# Nanobody substitutions at the surface of a phosphohistidine phosphatase

Target, a phosphohistidine phosphatase from Chlorobiaceae: MKTIYLVRHAKSDWGSAHTSDFNRTLNERGMKAAPFMASLLKAQQVLPDLVISSPAIRAITTAEIFCDILGYPKEHIEKRMEIYEGGAGRLLAIVQHITDISTTAMIFGHNPTMTAFSNLLAGSGIDCLTTCGVVRIDLDIKTWSEADAETGKLAWYDFPKKHQEQG

Starting nanobody: EVQLLESGGGLVQPGGSLRLSCAASGFTSSNSYDSWVRQAPGKGPEWVSGILTSFGSTYYADSVKGRFTISRDNSKNTLYLQMNSLRAEDTAVYYCARYDIGRGFGADDYRGQGTLVTVSS

Co-folded model of the target and the binder:
Amino acid sequence: MKTIYLVRHAKSDWGSAHTSDFNRTLNERGMKAAPFMASLLKAQQVLPDLVISSPAIRAITTAEIFCDILGYPKEHIEKRMEIYEGGAGRLLAIVQHITDISTTAMIFGHNPTMTAFSNLLAGSGIDCLTTCGVVRIDLDIKTWSEADAETGKLAWYDFPKKHQEQG
Amino acid sequence: EVQLLESGGGLVQPGGSLRLSCAASGFTSSNSYDSWVRQAPGKGPEWVSGILTSFGSTYYADSVKGRFTISRDNSKNTLYLQMNSLRAEDTAVYYCARYDIGRGFGADDYRGQGTLVTVSS
Repeated sequence: MKTIYLVRHAKSDWGSAHTSDFNRTLNERGMKAAPFMASLLKAQQVLPDLVISSPAIRAITTAEIFCDILGYPKEHIEKRMEIYEGGAGRLLAIVQHITDISTTAMIFGHNPTMTAFSNLLAGSGIDCLTTCGVVRIDLDIKTWSEADAETGKLAWYDFPKKHQEQG
Repeated sequence: EVQLLESGGGLVQPGGSLRLSCAASGFTSSNSYDSWVRQAPGKGPEWVSGILTSFGSTYYADSVKGRFTISRDNSKNTLYLQMNSLRAEDTAVYYCARYDIGRGFGADDYRGQGTLVTVSS
């Protein structure tokens, strides 16, 4: 059994004429959502043995916040430009090449790819993965090379707005 | 009673420096995300900088990176923003904010009443 957590980066600024898309940073809501969602995962004792992220600033910042709270060394985050530039097929290839010593991967990326990949692996039926949304997929596979369409089952999907305080 | 009180604003020339302070009282948790948000006249709120108090990790908006430094003195329960190389576009009311990690998401964080920074020659 292999487990994947798919995380769409937390909410970012719209960007300015002076900021490339790659360098867009998290906004105020995103800077609160990331530690909130990571603390929920911490309380469930979630600890990946591999973290992979798009190098885009909004994604790697989300990953670093999660890693700080979960206790994963930030210097071990694997950055893959393919997650920023590619689609679900490129992400599948990344997953298929994970070494089998790893059993639990957490991957930080962008829509539409993260939504498409969740649906590819698990038939999850998620219409649009929200910012800072977290999808857990359990794959009934022995090796990562066996990861493919519908080899996974959606275990759960969680996101910040699901936990809004009454107000 | 939970309170945040900003101070240190004022009039400064372009290229100048200011240090903002935010004194906090009435909080029981040491695990928070503390931040500075600014609002220029006629514009919406803009996040400036934040700090994860338990870890010391700091984050900056692209517009202020390299010029502003956020820090926190836990013994004084005070958040700081050192602002260097100020520009006219930094003119705004600056608010400190505190979000206790573990509260339900979407609740308003605690926020002060703000301190005005004016950068003008």

The site is mostly helical. It includes the target's Glu28 to Lys42 stretch, a second patch at Ile65, Asp68 and Ile69, and the C-terminal segment from Pro160 to Glu165. The binder meets it with all three complementarity-determining regions (CDRs) and part of its framework. Numbering is sequential along each chain and follows no antibody scheme.

All structures here are computed, and every verdict on binding comes from a prediction rather than a measurement. Each mutant changes one binder residue in the best design so far, initially the starting nanobody, and is compared with that design.

## 1. Phe105Glu

Phe105, in CDR3, lies against the target's Arg29, Lys32, Ala33, Phe36 and Pro160, and forms backbone hydrogen bonds with His163 and Glu165. The mutant ranks worse. It has no reliable pose, probably because a carboxylate is costly to bury among the nonpolar groups that surrounded the ring.

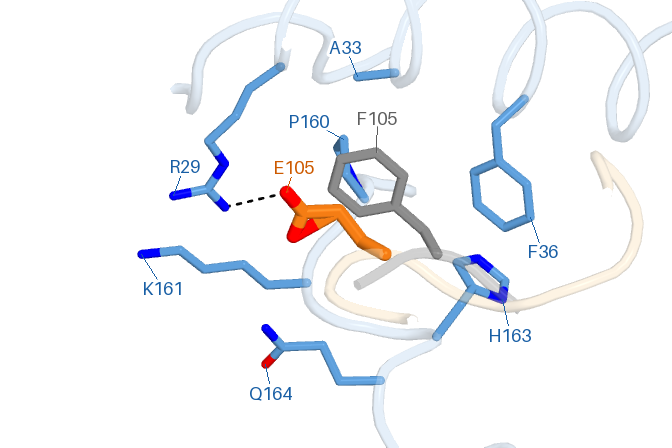
Phe105Glu, with the old side chain gray, the new one orange, and target residues including Arg29, Phe36 and Pro160 blue. In every panel, a dashed line is a polar contact in that particular model; the text counts only contacts that most of the models share.

## 2. Tyr33Arg

In CDR1, Tyr33 rests on the target's Met31 and Lys32. Arginine is predicted to impair binding. The binder's placement becomes uncertain; a flexible, positive side chain may be a poor substitute for a ring beside Lys32.

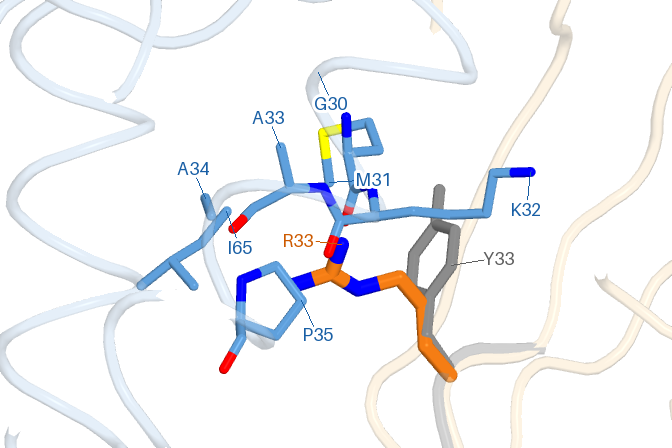
Tyr33Arg overlaid on the earlier pose, near target Met31, Lys32 and Pro35.

## 3. Leu52Ile

Leu52 of CDR2 touches the target's Pro35 and Ile65. Its isomer ranks worse, and no dependable complex emerges. With size and hydrophobicity almost unchanged, shape is the likely cause: isoleucine branches closer to the backbone.

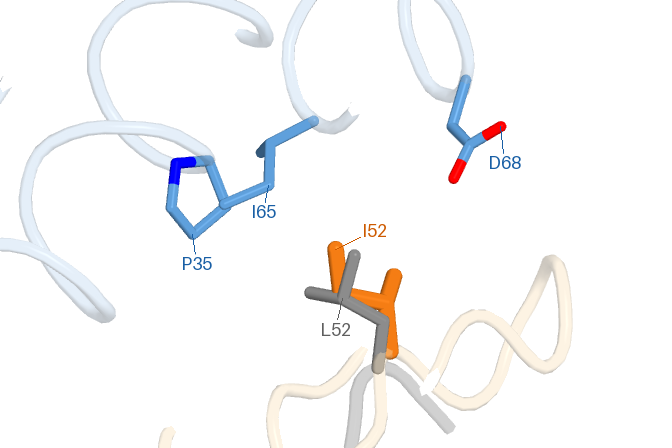
Leu52Ile beside target Pro35, Ile65 and Asp68.

## 4. Tyr59Met

Tyr59, also in CDR2, spans the target's Met31, Thr61 and Ile65. The substitution is predicted to be harmful. The pose is unresolved, but methionine plausibly lacks the broad, rigid face needed to cover this patch.

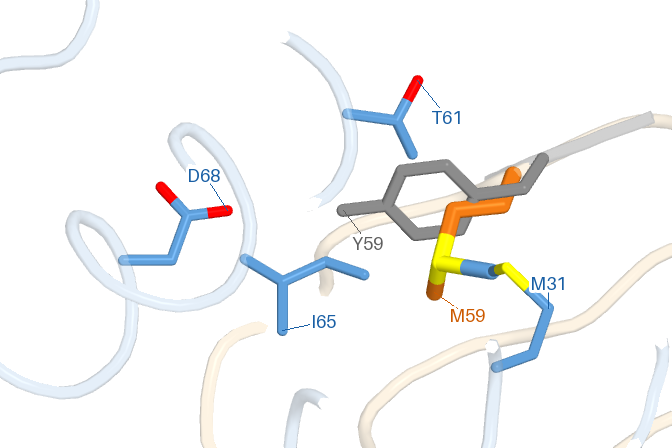
Tyr59Met with target Met31, Thr61, Ile65 and Asp68.

## 5. Tyr33Trp

This substitution enlarges the CDR1 ring that meets the target's Met31 and Lys32. It is predicted to be harmless, ranking about the same, and Tyr33 stays. Tryptophan keeps only the Met31 contact, so its larger surface may make up for losing Lys32.

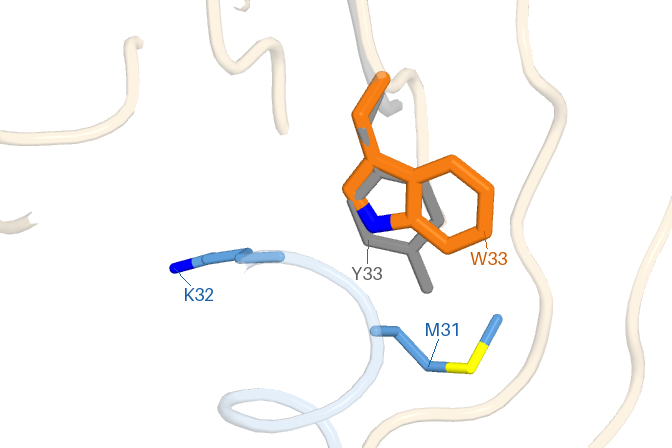
Tyr33Trp next to target Met31 and Lys32.

## 6. Tyr59Pro

Proline replaces the CDR2 tyrosine lying across the target's Met31, Thr61 and Ile65. The mutant ranks worse and cannot be placed with confidence. Proline removes the aromatic ring and restricts the backbone, and either change could be responsible.

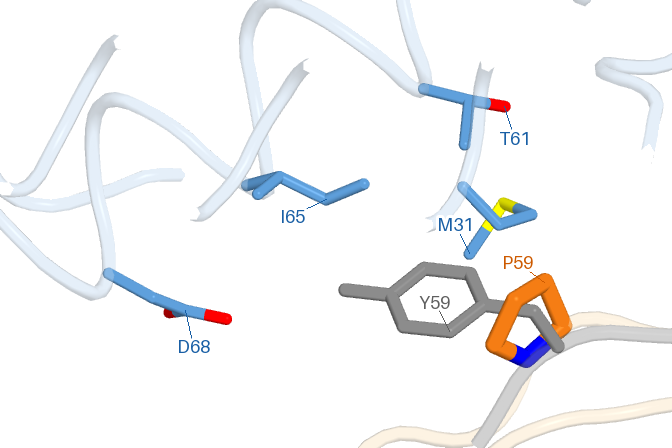
Tyr59Pro superimposed on the earlier pose, with target Met31, Thr61, Ile65 and Asp68.

## 7. Tyr99Met

Tyr99, in CDR3, contacts the target's Lys32 and Phe36. With methionine the design ranks far better, and it becomes the best design so far.

Met99 touches only Lys32, while contacts shift elsewhere. Binder Tyr33 gains target Pro35, and binder Leu52 gains Ile69. The binder's Phe55, Tyr59 and Ile101 lose their packing against Asp68, Thr61 and Pro35, respectively. A slimmer side chain may let the nanobody settle more comfortably, although the contacts alone do not explain so large a gain.

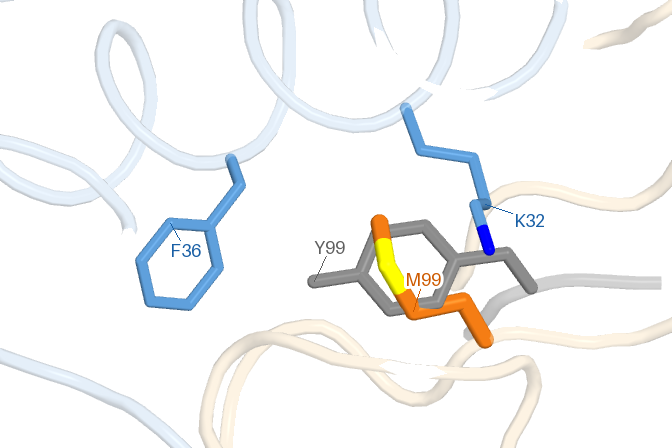
Tyr99Met with target Lys32 and Phe36.

## 8. Phe105Val

With Met99 in place, Phe105 still sits among the target's Arg29, Lys32, Ala33, Phe36 and Pro160, its backbone bonded to His163. Valine is predicted to impair binding severely. No trustworthy pose remains, which suggests that hydrophobicity is not enough without the ring's reach.

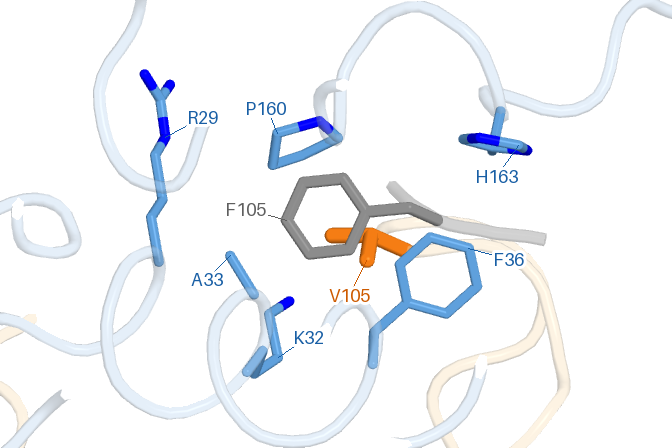
Phe105Val amid target Arg29, Lys32, Ala33, Phe36, Pro160 and His163.

## 9. Tyr59Asn

Tyr59 now rests on the target's Met31 and Ile65 and hydrogen-bonds to Asp68. The asparagine mutant ranks far worse, with its placement uncertain. Asparagine can donate hydrogen bonds, but it is probably too short and polar to cover the patch and reach Asp68.

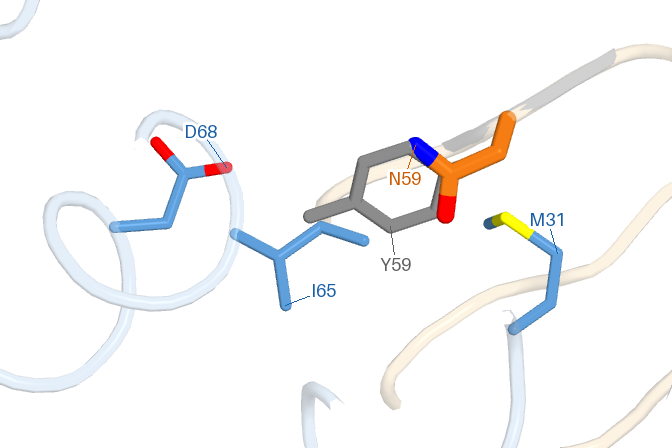
Tyr59Asn overlaid on the earlier pose, beside target Met31, Ile65 and Asp68.

## 10. Tyr33Leu

In the best design so far, Tyr33 covers the target's Met31, Lys32 and Pro35. Leucine is predicted to be harmful. It retains Met31 and Lys32 but misses Pro35, as might be expected of a smaller side chain.

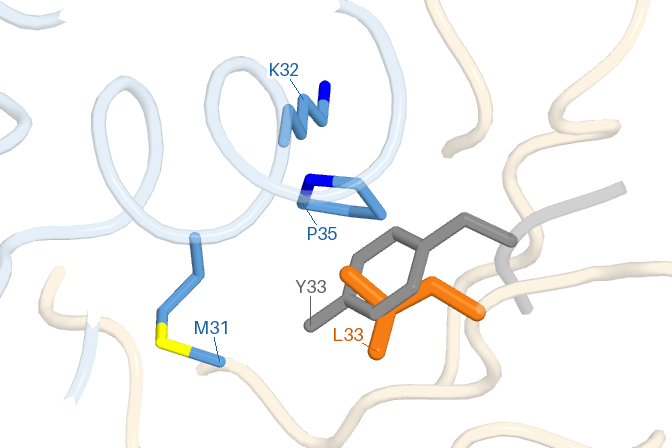
Tyr33Leu with target Met31, Lys32 and Pro35.

## 11. Phe105Gln

Glutamine replaces the CDR3 ring lodged between the target's Arg29 to Phe36 stretch and Pro160. This mutant ranks far worse and yields no convincing pose. Since the amide is neutral, charge alone is unlikely to explain the losses at this position; all three replacements lack the large nonpolar ring.

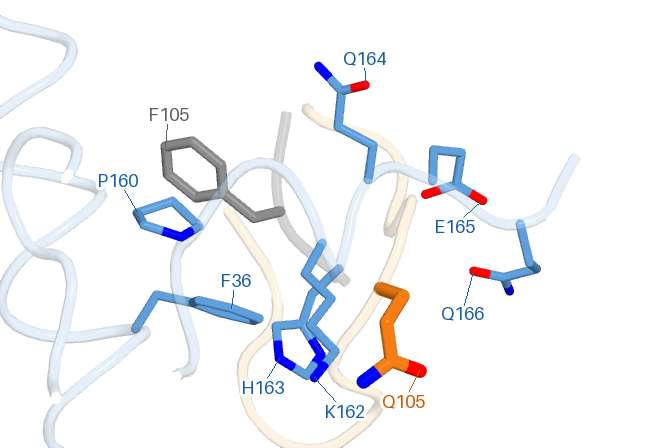
Phe105Gln superimposed on the earlier pose, with target residues including Phe36, Pro160 and His163.

## 12. Asp108Arg

Asp108, in CDR3, makes no consistent contact with the target. Reversing its charge is predicted to be very harmful. Arg108 has no stable target contact either, but binder Ser57 loses its hydrogen bond to target Asp68. The effect seems indirect, perhaps through loop shape or electrostatics, and the contacts leave the cause open.

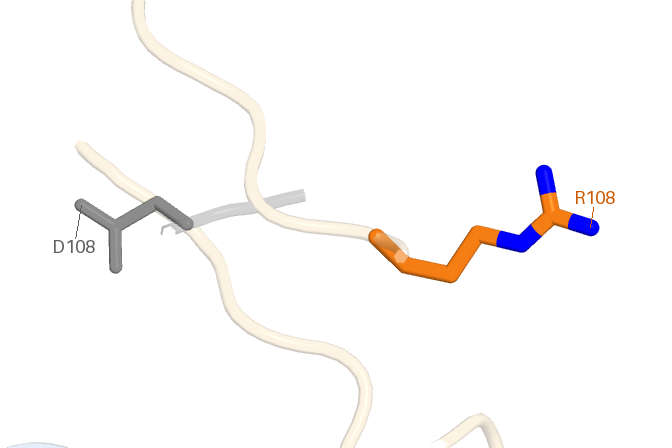
Asp108Arg with the old binder overlaid on the new pose and no target residue near enough to draw.

## 13. Phe55Tyr

Phe55 of CDR2 leans on the target's Ile69, and tyrosine adds a hydroxyl to its ring. The substitution is predicted to improve binding and is carried forward with Met99. Tyr55 keeps the Ile69 contact, while the binder's Ser57 and Phe105 gain packing against Asp68 and His163, respectively. The hydroxyl may suit the polar surroundings, though no hydrogen bond from it is evident.

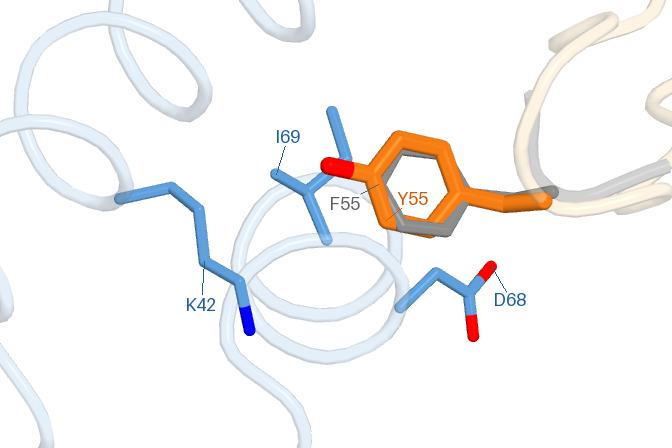
Phe55Tyr near target Lys42, Asp68 and Ile69.

## 14. Leu52Ala

Leu52 now bridges the target's Pro35 and Ile69. Trimmed to alanine, the design ranks worse. Ala52 only grazes Ile69, and binder Phe105 loses its packing with His163. Binder Ile101 gains the target's Phe36 and Ser39, but that apparently cannot replace leucine's fit.

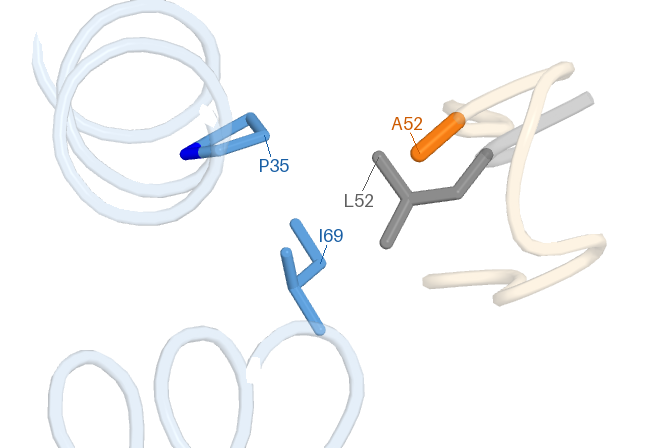
Leu52Ala with target Pro35 and Ile69.

## 15. Gly104Ile

Gly104, in CDR3, lightly brushes the target's Phe36, His163 and Glu165. Isoleucine is predicted to impair binding greatly. The pose becomes unreliable; a branched side chain may crowd the target or prevent the backbone shape that positions neighbouring Phe105.

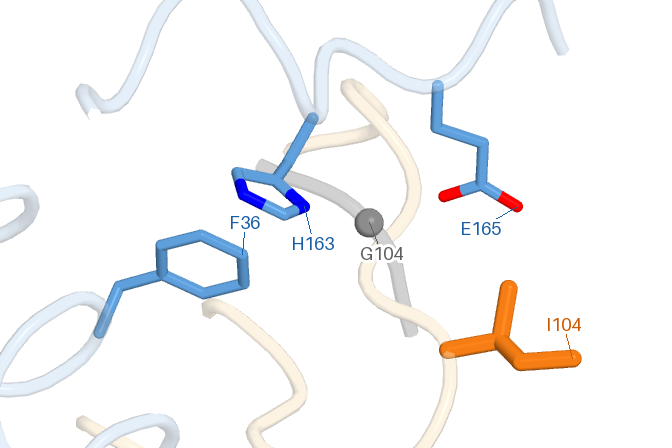
Gly104Ile overlaid on the earlier pose, near target Phe36, His163 and Glu165.

## 16. Tyr33His

Histidine offers a different ring where Tyr33 meets the target's Met31, Lys32 and Pro35. It ranks far worse. Only the Pro35 contact survives, suggesting that this ring is too small and polar. Both tryptophan and leucine keep Met31 and fare less badly in their own comparisons.

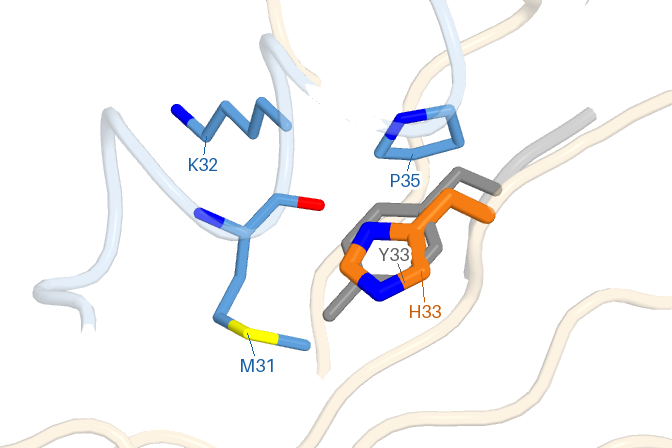
Tyr33His beside target Met31, Lys32 and Pro35.

## 17. Ile101Leu

Ile101 of CDR3 makes only glancing contact with the target's Phe36 and Ser39. Leucine ranks better and is kept. Leu101 sits against Pro35, probably because branching farther from the backbone puts its bulk within reach. The gain comes even though binder Arg111 now lies near the target's Lys32, a like charge.

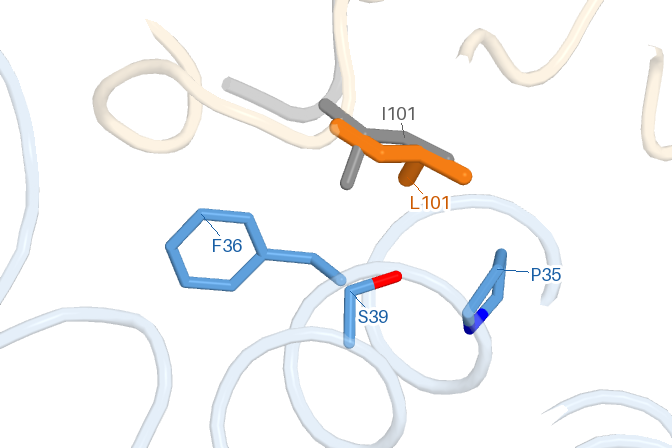
Ile101Leu with target Pro35, Phe36 and Ser39.

## The resulting design and its interface

The best design overall carries Phe55Tyr + Tyr99Met + Ile101Leu. It ranks far better than the start, and its interface is predicted with confidence.

Its sequence: EVQLLESGGGLVQPGGSLRLSCAASGFTSSNSYDSWVRQAPGKGPEWVSGILTSYGSTYYADSVKGRFTISRDNSKNTLYLQMNSLRAEDTAVYYCARMDLGRGFGADDYRGQGTLVTVSS

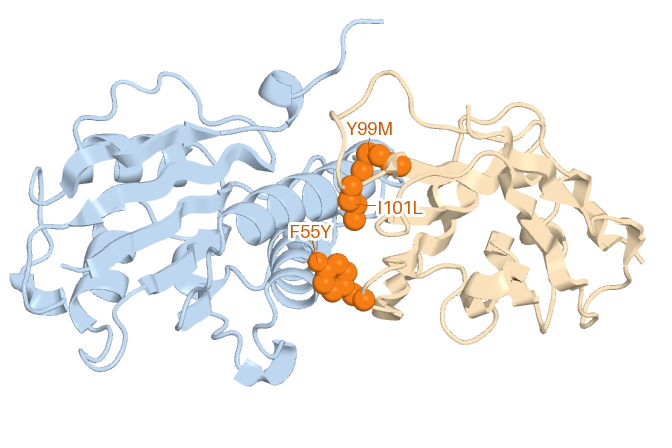
The whole complex, with the target pale blue, the binder pale orange, and the side chains of Phe55Tyr + Tyr99Met + Ile101Leu as orange spheres.

The predictions favor large aromatic rings on this target's nonpolar patches. Binder Phe105 fits between the helix bearing Phe36 and the C-terminal segment, Tyr59 covers Met31 and Ile65, and Tyr33 covers Met31, Lys32 and Pro35. Tryptophan is tolerated at 33 in the starting background.

Around these rings, shape appears to matter as much as hydrophobicity. The preferred binder has flexible methionine at 99 against Lys32, leucines at 52 and 101 against Pro35, and tyrosine at 55 against Ile69. In the modelled complex, binder Ser57 and Tyr59 hydrogen-bond to Asp68, Asp109 forms a salt bridge with Lys32, and Arg111 forms one with Glu28, which framework Val37 and Trp47 also touch.

The predictions argue against smaller or charged replacements for the rings at binder positions 33, 59 and 105, and against shortening or rebranching Leu52. They also disfavor bulk at Gly104 and charge reversal at Asp108, even though those two residues make little or no contact with the target.